# Fitting an antibody Fv to an OsmC family protein

A surface where charged and polar side chains mingle with leucines and glycines poses a chemical problem. A binder gains by covering nonpolar atoms, but pays for every polar group that it pulls out of water without offering a partner. The site considered here, on an OsmC family protein from Actinomycetes, presented such a mixture across helices and neighboring loops.

Target sequence: MGYAACFGTTLALLGQRGKLRADDAEIDSSVTLIPTDGGRFELGVDLRISLPSVTGEQAVGLVETAHQICPYSNATRGNIDVTLVVNGTRL

Starting antibody Fv: VH: QVQLVQSGAEVKKPGSSVKVSCKASGYTFTDHYMHWVRQAPGQGLEWMGWIFPLFEVTQYNEKFKGRVTITADKSTSTAYMELSSLRSEDTAVYYCARGRMALDYWGQGTTVTVSS VL: DIQMTQSPSSLSASVGDRVTITCKASQNVFSKLAWYQQKPGKAPKSLISSASTLQSGVPSRFSGSGSGTDFTLTISSLQPEDFATYFCQQYIKLPSTFGQGTKVEIK

Structure prediction before any mutation:
Amino acid sequence: MGYAACFGTTLALLGQRGKLRADDAEIDSSVTLIPTDGGRFELGVDLRISLPSVTGEQAVGLVETAHQICPYSNATRGNIDVTLVVNGTRL
Amino acid sequence: QVQLVQSGAEVKKPGSSVKVSCKASGYTFTDHYMHWVRQAPGQGLEWMGWIFPLFEVTQYNEKFKGRVTITADKSTSTAYMELSSLRSEDTAVYYCARGRMALDYWGQGTTVTVSS
Amino acid sequence: DIQMTQSPSSLSASVGDRVTITCKASQNVFSKLAWYQQKPGKAPKSLISSASTLQSGVPSRFSGSGSGTDFTLTISSLQPEDFATYFCQQYIKLPSTFGQGTKVEIK
Repeated sequence: MGYAACFGTTLALLGQRGKLRADDAEIDSSVTLIPTDGGRFELGVDLRISLPSVTGEQAVGLVETAHQICPYSNATRGNIDVTLVVNGTRL
Repeated sequence: QVQLVQSGAEVKKPGSSVKVSCKASGYTFTDHYMHWVRQAPGQGLEWMGWIFPLFEVTQYNEKFKGRVTITADKSTSTAYMELSSLRSEDTAVYYCARGRMALDYWGQGTTVTVSS
Repeated sequence: DIQMTQSPSSLSASVGDRVTITCKASQNVFSKLAWYQQKPGKAPKSLISSASTLQSGVPSRFSGSGSGTDFTLTISSLQPEDFATYFCQQYIKLPSTFGQGTKVEIK
């Protein structure tokens, strides 16, 4: 199960708890290699989330909370620079 | 304007519990994280946990080993922090604070003194 | 837990001075770092988030820089109202942790 698929499942579960429709979310993910000192690389991840049925602060809160509890986010936290964009707004 | 108003100072005995309230106004309470942070006398700041009221999702600092419970009452726009099995080292000012993960608005603080 | 270490622990400066405060994280926090100002008997006030983003209503003499593990708060021209203790905070990993504080005293 990829990061985007897991994140989408988390969004849908939170949406049900908050009575928000989030099962129609679309997630585009991309991975970047970031050069570091000493000729090594780190990973950067961009997650672009479209929530057609959720707007404003609720959309932001939904995506941020999903990022806090999603298993892939927990696994990447502190190791990978993850950027979240929800409905065009970078978090 | 965003305002967070906390309940008054408390004096408690070791082994008891305290529940501090934080009433929010000036924004949509359910759409923002509420954090709790404490500061012992002469010390720095210590993060205790947060709640996102819309989803009723919480996260806690494991240091407190299940002694802390954070709740929210959406109908009154009020967050609560309950700390149980109080010890003298729990003497501190307890703040509620709004913000995603960085904290943009803070309550005035509630002094909790634990002494025998 | 990620330890946040501030330097110096205290400093004295004159009005108009440029003041720098550093914050070092024990692990990479990327840019997930905030700065707060706290005056005696008051709650902290947010100054900067995301290492360098100035919060609304904060004077432009405050600025933040850095990424990874090394961060700096700068006050370009110290004012009498800037007498306070300053804290950094990382919010990349739980528990979120704060530096021990830097007390700025006006001569």

A script chose the replacements and applied each set to the best design so far, called the parent sequence. All structures were modeled, so every effect on binding is a prediction rather than a measurement. Binder residues are labeled heavy or light, and numbering runs sequentially along each chain instead of following an antibody scheme.

## Trial 1: heavy H32R + Y33R + E56D

In CDR-H1, heavy H32 rested against target E57, while heavy Y33 lay on target E64 and hydrogen-bonded to T65. Heavy E56, in CDR-H2, only grazed target R17. With arginines at the first two positions and aspartate at the third, computed binding stayed about level, and the parent sequence was kept.

Heavy R32 and R33 formed salt bridges with target E57 and E64, respectively, while heavy D56 remained peripheral. The new ion pairs may have done little more than repay the cost of stripping water from their charges.

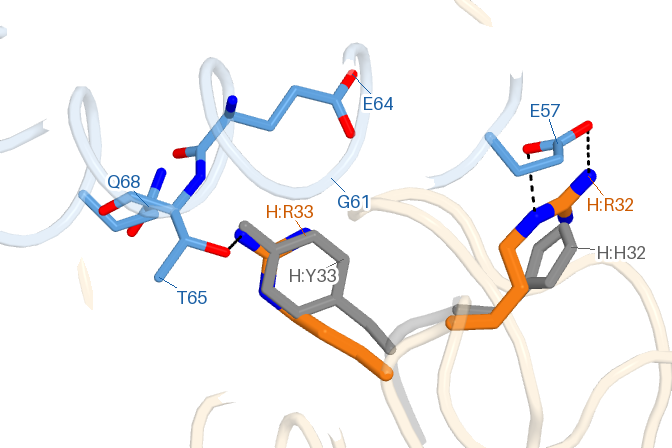
Heavy Y33R and H32R are shown near target E57, E64 and T65, with old side chains gray, new ones orange and target residues blue. The close-ups each come from a single predicted structure, whose polar contacts are dashed; the description keeps to bonds found in a majority of the models.

## Trial 2: heavy R100S + light K93R

Serine replaced heavy R100, a CDR-H3 residue that covered target V60 and formed a salt bridge with E64. Arginine replaced light K93, which leaned on target R77 from CDR-L3. The pair brought a predicted loss and was dropped.

Heavy S100 scarcely reached target E64, whereas light R93 kept its contact and heavy H32 gained a hydrogen bond to target E57. Uncovering the helix was the likeliest cost, although neither replacement was tested alone.

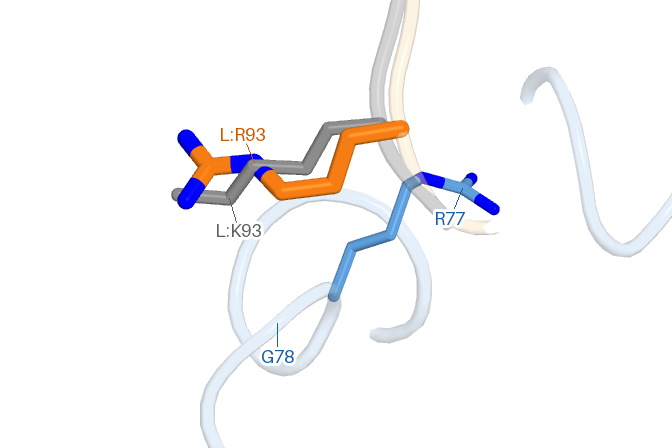
Light K93R is shown beside target R77 and G78.

## Trial 3: light K93Q

Light K93, lying against target R77, became glutamine. Computed binding was essentially unchanged, so the lysine stayed.

Light Q93 touched the same arginine, suggesting that this contact did not depend on charge.

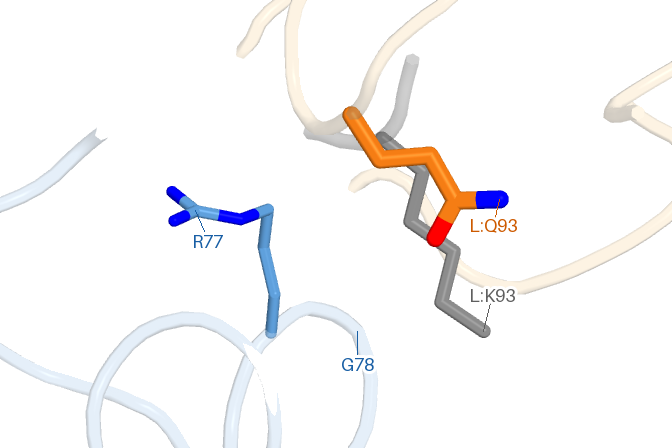
Light K93Q appears with target R77 and G78.

## Trial 4: heavy L54I + V57I

Isoleucines replaced two CDR-H2 residues: heavy L54, which touched target G18 and Q58, and heavy V57, which touched target T65. Computed binding went down, and neither was retained.

Heavy I54 kept only target G18, while heavy I57 added target L14 and R17. Isoleucine branches close to the backbone and is larger than valine, so a poorer fit at either position was possible, but the contacts did not settle the cause.

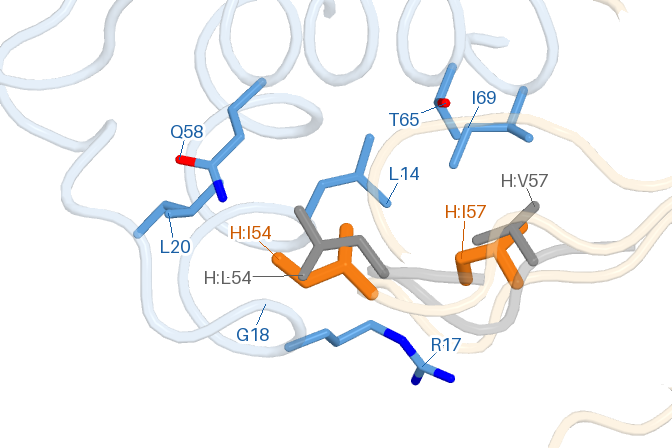
Heavy V57I and L54I are shown among target L14, R17, G18, Q58 and T65.

## Trial 5: heavy D31F

Heavy D31 in CDR-H1 lay against target Q58 and hydrogen-bonded to it. With phenylalanine there, the design was expected to be a weaker binder and was set aside.

The ring touched target E57 and Q58 without the hydrogen bond, and heavy L54 lost contact with target Q58. A large hydrophobic group probably suited this polar spot poorly.

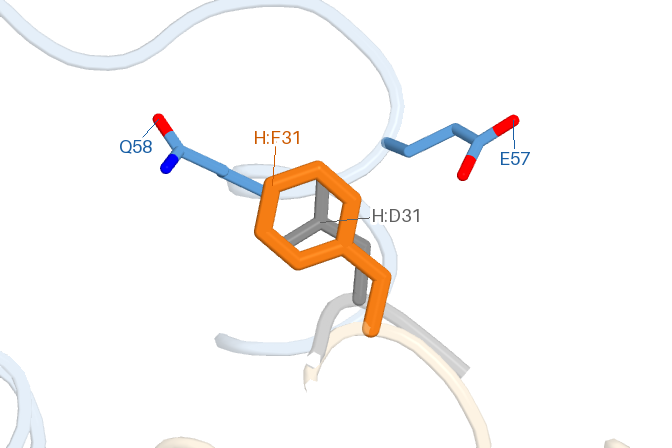
Heavy D31F is shown beside target E57 and Q58.

## Trial 6: heavy Y33F + light I92L

Phenylalanine replaced heavy Y33, which touched target E64 and hydrogen-bonded to T65. Leucine replaced light I92, a CDR-L3 residue that only brushed target R77 and G78. Computed binding went up, and both replacements entered the parent sequence.

Heavy F33 rested on target E64 and T65, and light L92 settled against target R77. Heavy L54 again lost target Q58, so that contact appeared dispensable. The tyrosine hydroxyl may have earned little over its bonds to water, or leucine may have fitted the loop better; the trial could not separate these explanations.

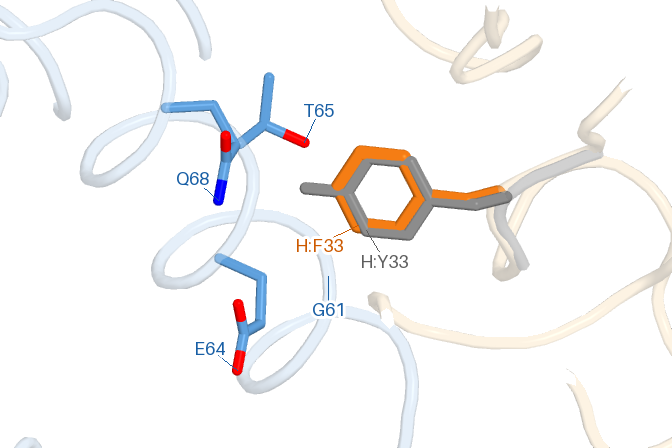
Heavy Y33F appears with target G61, E64, T65 and Q68.

## Trial 7: heavy L54D + heavy R100G + light F30R

Heavy L54, now on target G18 and L20, became aspartate, and heavy R100, on target V60 and E64, became glycine. Light F30, covering target G78, I80 and D81 from CDR-L1, became arginine. The predicted loss was large, and the parent sequence stood.

The variant could not be placed reliably on the target, leaving its contacts unknown. Charging two hydrophobic positions while removing another side chain plausibly weakened several patches at once.

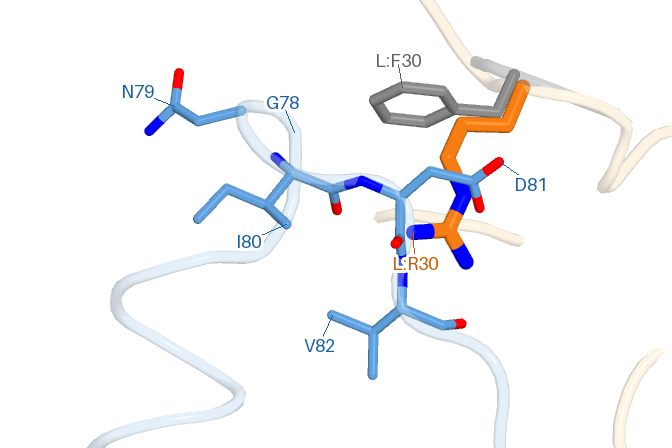
Light F30R is overlaid on the parent pose near target G78, I80 and D81.

## Trial 8: heavy F52M

Methionine replaced heavy F52, whose ring met target G61 from CDR-H2. This single replacement gave a predicted gain and was carried forward.

Heavy M52 reached both target G61 and T65, and heavy F33 gained contact with target Q68. The flexible side chain probably followed the helix surface better than the rigid ring had.

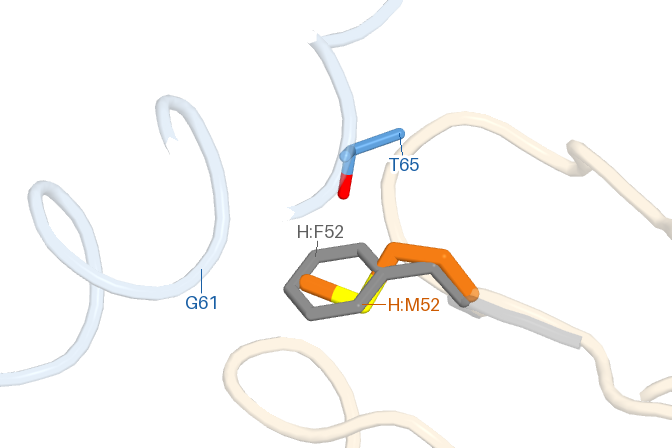
Heavy F52M is shown with target G61 and T65.

## Trial 9: heavy M101R + light L92Y + light L94Y

Arginine replaced heavy M101, which rested on target Q68 from CDR-H3. Tyrosines replaced light L92, against target R77, and light L94, which skimmed target Q68. Computed binding went down sharply, and all three were discarded.

Heavy R101 hydrogen-bonded to the backbone of target L91, and light Y92 to that of target G78, N79 and I80. Light Y94 met target Q68 and light N28 bonded to target E42, while light F30 lost target G78. These mostly added contacts did not explain the loss, though crowding or burial of polar groups might have contributed.

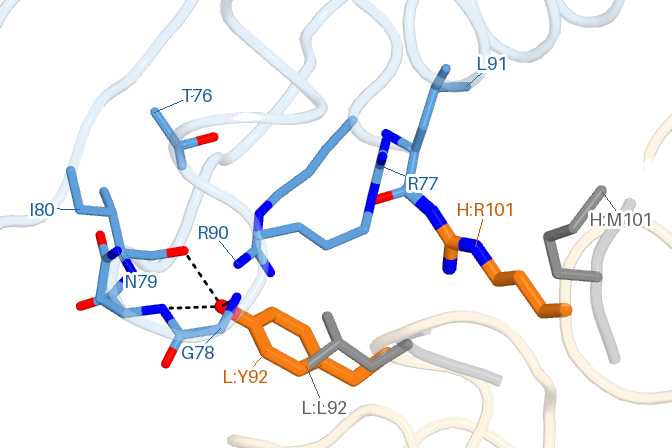
Light L92Y and heavy M101R appear with target R77, G78, N79, I80 and L91.

## Trial 10: heavy D31N

Heavy D31, by now touching target E57 and Q58 without its earlier hydrogen bond, became asparagine. No appreciable change in binding was predicted, and aspartate remained.

Heavy N31 kept the same contacts. Together with the phenylalanine result, this suggested that small size or polarity mattered more here than charge.

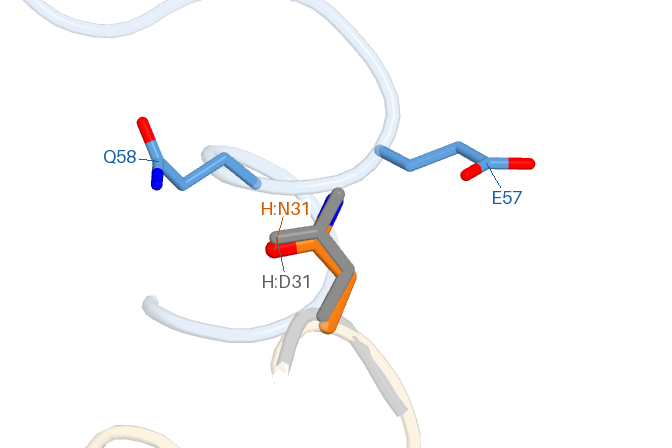
Heavy D31N is shown beside target E57 and Q58.

## Trial 11: light F30W + K93L

Tryptophan replaced light F30 over target G78, I80 and D81, and leucine replaced light K93 beside target R77. Computed binding held about steady, so neither was adopted.

Light W30 added target N79 to the existing contacts, and light L93 stayed on target R77. Phenylalanine may already have covered the useful part of this loop, although opposing effects could have canceled.

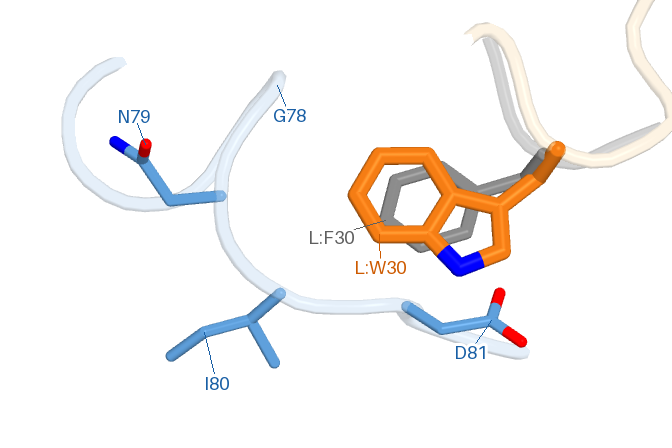
Light F30W appears with target G78, N79, I80 and D81.

## Trial 12: heavy R100W + light N28R + light K93L

Heavy R100, on target V60 and E64, became tryptophan. Light N28, a CDR-L1 residue without a consistent target contact, became arginine, and light K93, on target R77, became leucine. The variant was expected to be a stronger binder and became the parent sequence.

Heavy W100 spread across target E57, V60, G61 and E64. Light R28 formed a salt bridge with target E42 and a hydrogen bond to the N79 backbone, while light L93 touched target R77 and G78. Glycine leaves room on a helix for a broad ring, so better coverage and the new polar contacts may both have helped, even with heavy D31 now near the like charge of target E57. No single replacement could be credited.

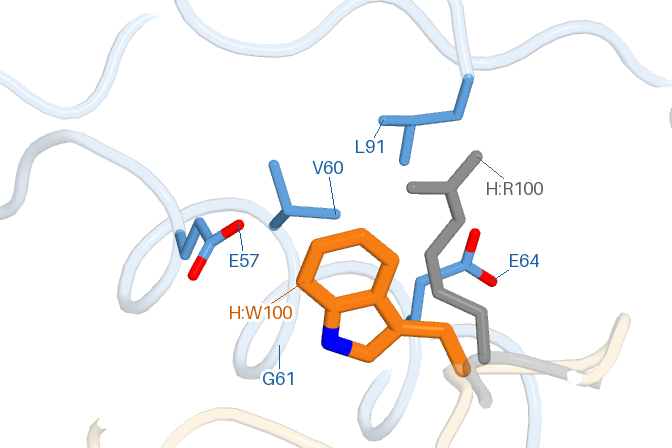
Heavy R100W is shown with target E57, V60, G61 and E64.

## Trial 13: heavy F33L + L54S + F55I

Leucine replaced heavy F33 on target E64, T65 and Q68, and serine replaced heavy L54 on target G18 and L20. Isoleucine replaced heavy F55, which spanned target L14, G18, L62 and T65 from CDR-H2. A large predicted loss followed, and the set was rejected.

Modeling gave no dependable bound arrangement. All three side chains had shrunk, so reduced hydrophobic coverage of the helices was a plausible cause.

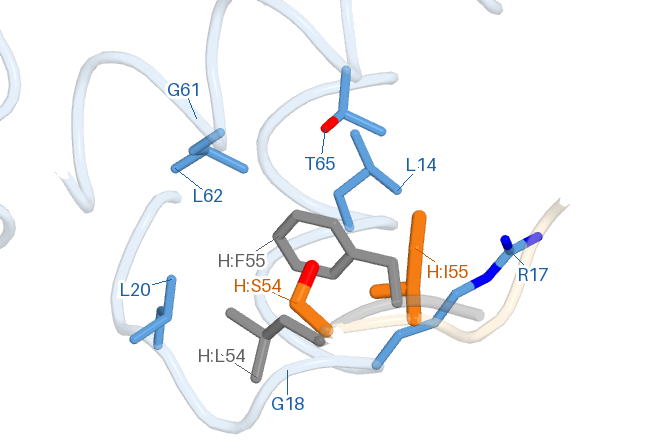
Heavy F55I and L54S are overlaid on the parent pose near target L14, G18, L20, L62 and T65.

## Trial 14: light R28E + F30L + L94P

Glutamate replaced light R28, the partner of target E42 and N79. Light F30, on target G78, I80 and D81, became leucine, and light L94, just reaching target Q68, became proline. Computed binding went down, leaving the parent sequence in place.

Light E28 found no lasting partner, light L30 retained only target D81, and light P94 grazed target R77. Although light L92 picked up target G78, that probably could not offset the lost salt bridge and aromatic cover.

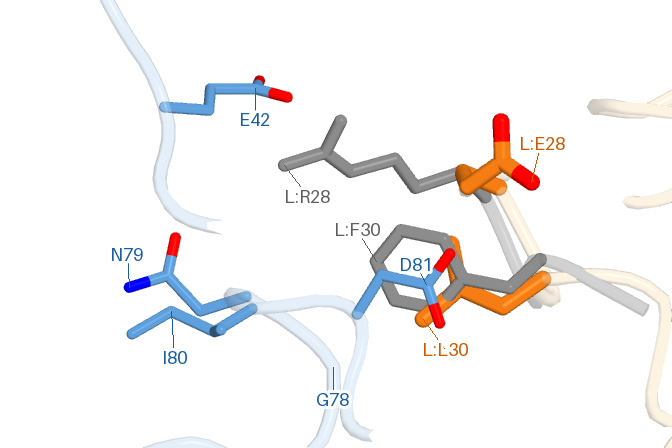
Light F30L and R28E appear with target E42, G78, N79, I80 and D81.

## Trial 15: heavy V57F + heavy W100Y + light F30R

Heavy V57, on target T65, became phenylalanine, and heavy W100, across target E57, V60, G61 and E64, became tyrosine. Arginine replaced light F30 over target G78, I80 and D81. This design was expected to be a much weaker binder and was not kept.

Heavy F57 added target L14, R17 and I69, but heavy Y100 lost target E57 and heavy L54 lost target L20. Light R30 left target G78 and bonded to the N79 backbone, while light R28 lost its own bond there. Extra bulk and neighboring positive charges may have disturbed the fit, though their shares remained unknown.

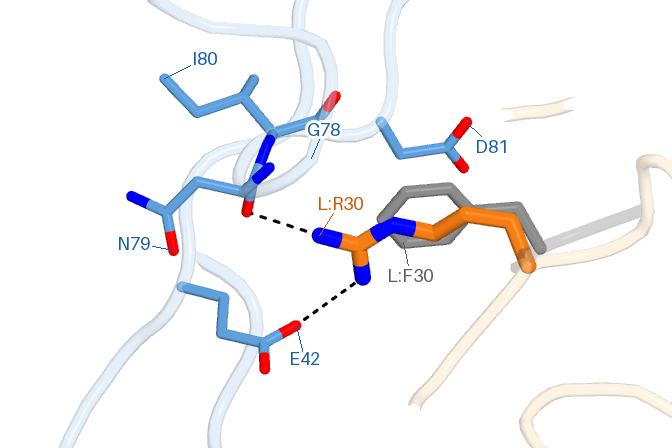
Light F30R is shown with target E42, G78, N79, I80 and D81.

## The resulting design

The best design came from trial 12. It carried heavy Y33F + F52M + R100W and light N28R + I92L + K93L, with a large predicted gain over the start and a confidently modeled interface.

Final sequence: VH: QVQLVQSGAEVKKPGSSVKVSCKASGYTFTDHFMHWVRQAPGQGLEWMGWIMPLFEVTQYNEKFKGRVTITADKSTSTAYMELSSLRSEDTAVYYCARGWMALDYWGQGTTVTVSS VL: DIQMTQSPSSLSASVGDRVTITCKASQRVFSKLAWYQQKPGKAPKSLISSASTLQSGVPSRFSGSGSGTDFTLTISSLQPEDFATYFCQQYLLLPSTFGQGTKVEIK

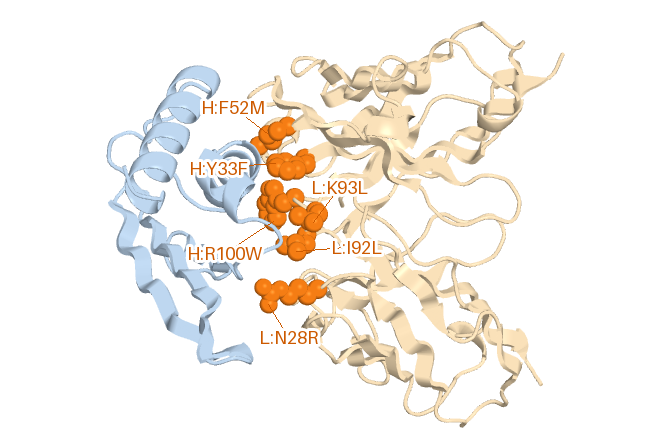
The final complex is shown with the target pale blue, the binder pale orange and side chains that differ from the start as orange spheres.

## What this target wants from a binder

On the helices, the predictions favored well-fitted hydrophobic side chains: aromatic heavy F33 and W100 and flexible heavy M52 around target G61, E64 and T65, with heavy L54 and F55 on the patch around target G18. Heavy W50 and M101 covered target Q68. Only the gain from heavy F52M was isolated, so the other preferences were less certain.

At the loop from target R77 to D81, the predictions favored an aromatic ring at light 30 and leucines at light 92 and 93, with arginine at light 28 reaching target E42. Heavy 31 tolerated either small polar residue tested.

The predictions argued against a bulky hydrophobe at heavy 31, and against combinations that enlarged heavy V57, altered heavy L54, left a tiny residue at heavy 100 or removed the ring at heavy 55 or light 30. Added hydrogen bonds and salt bridges did not reliably raise computed binding, and accompanied a gain only when the hydrophobic contacts were also preserved.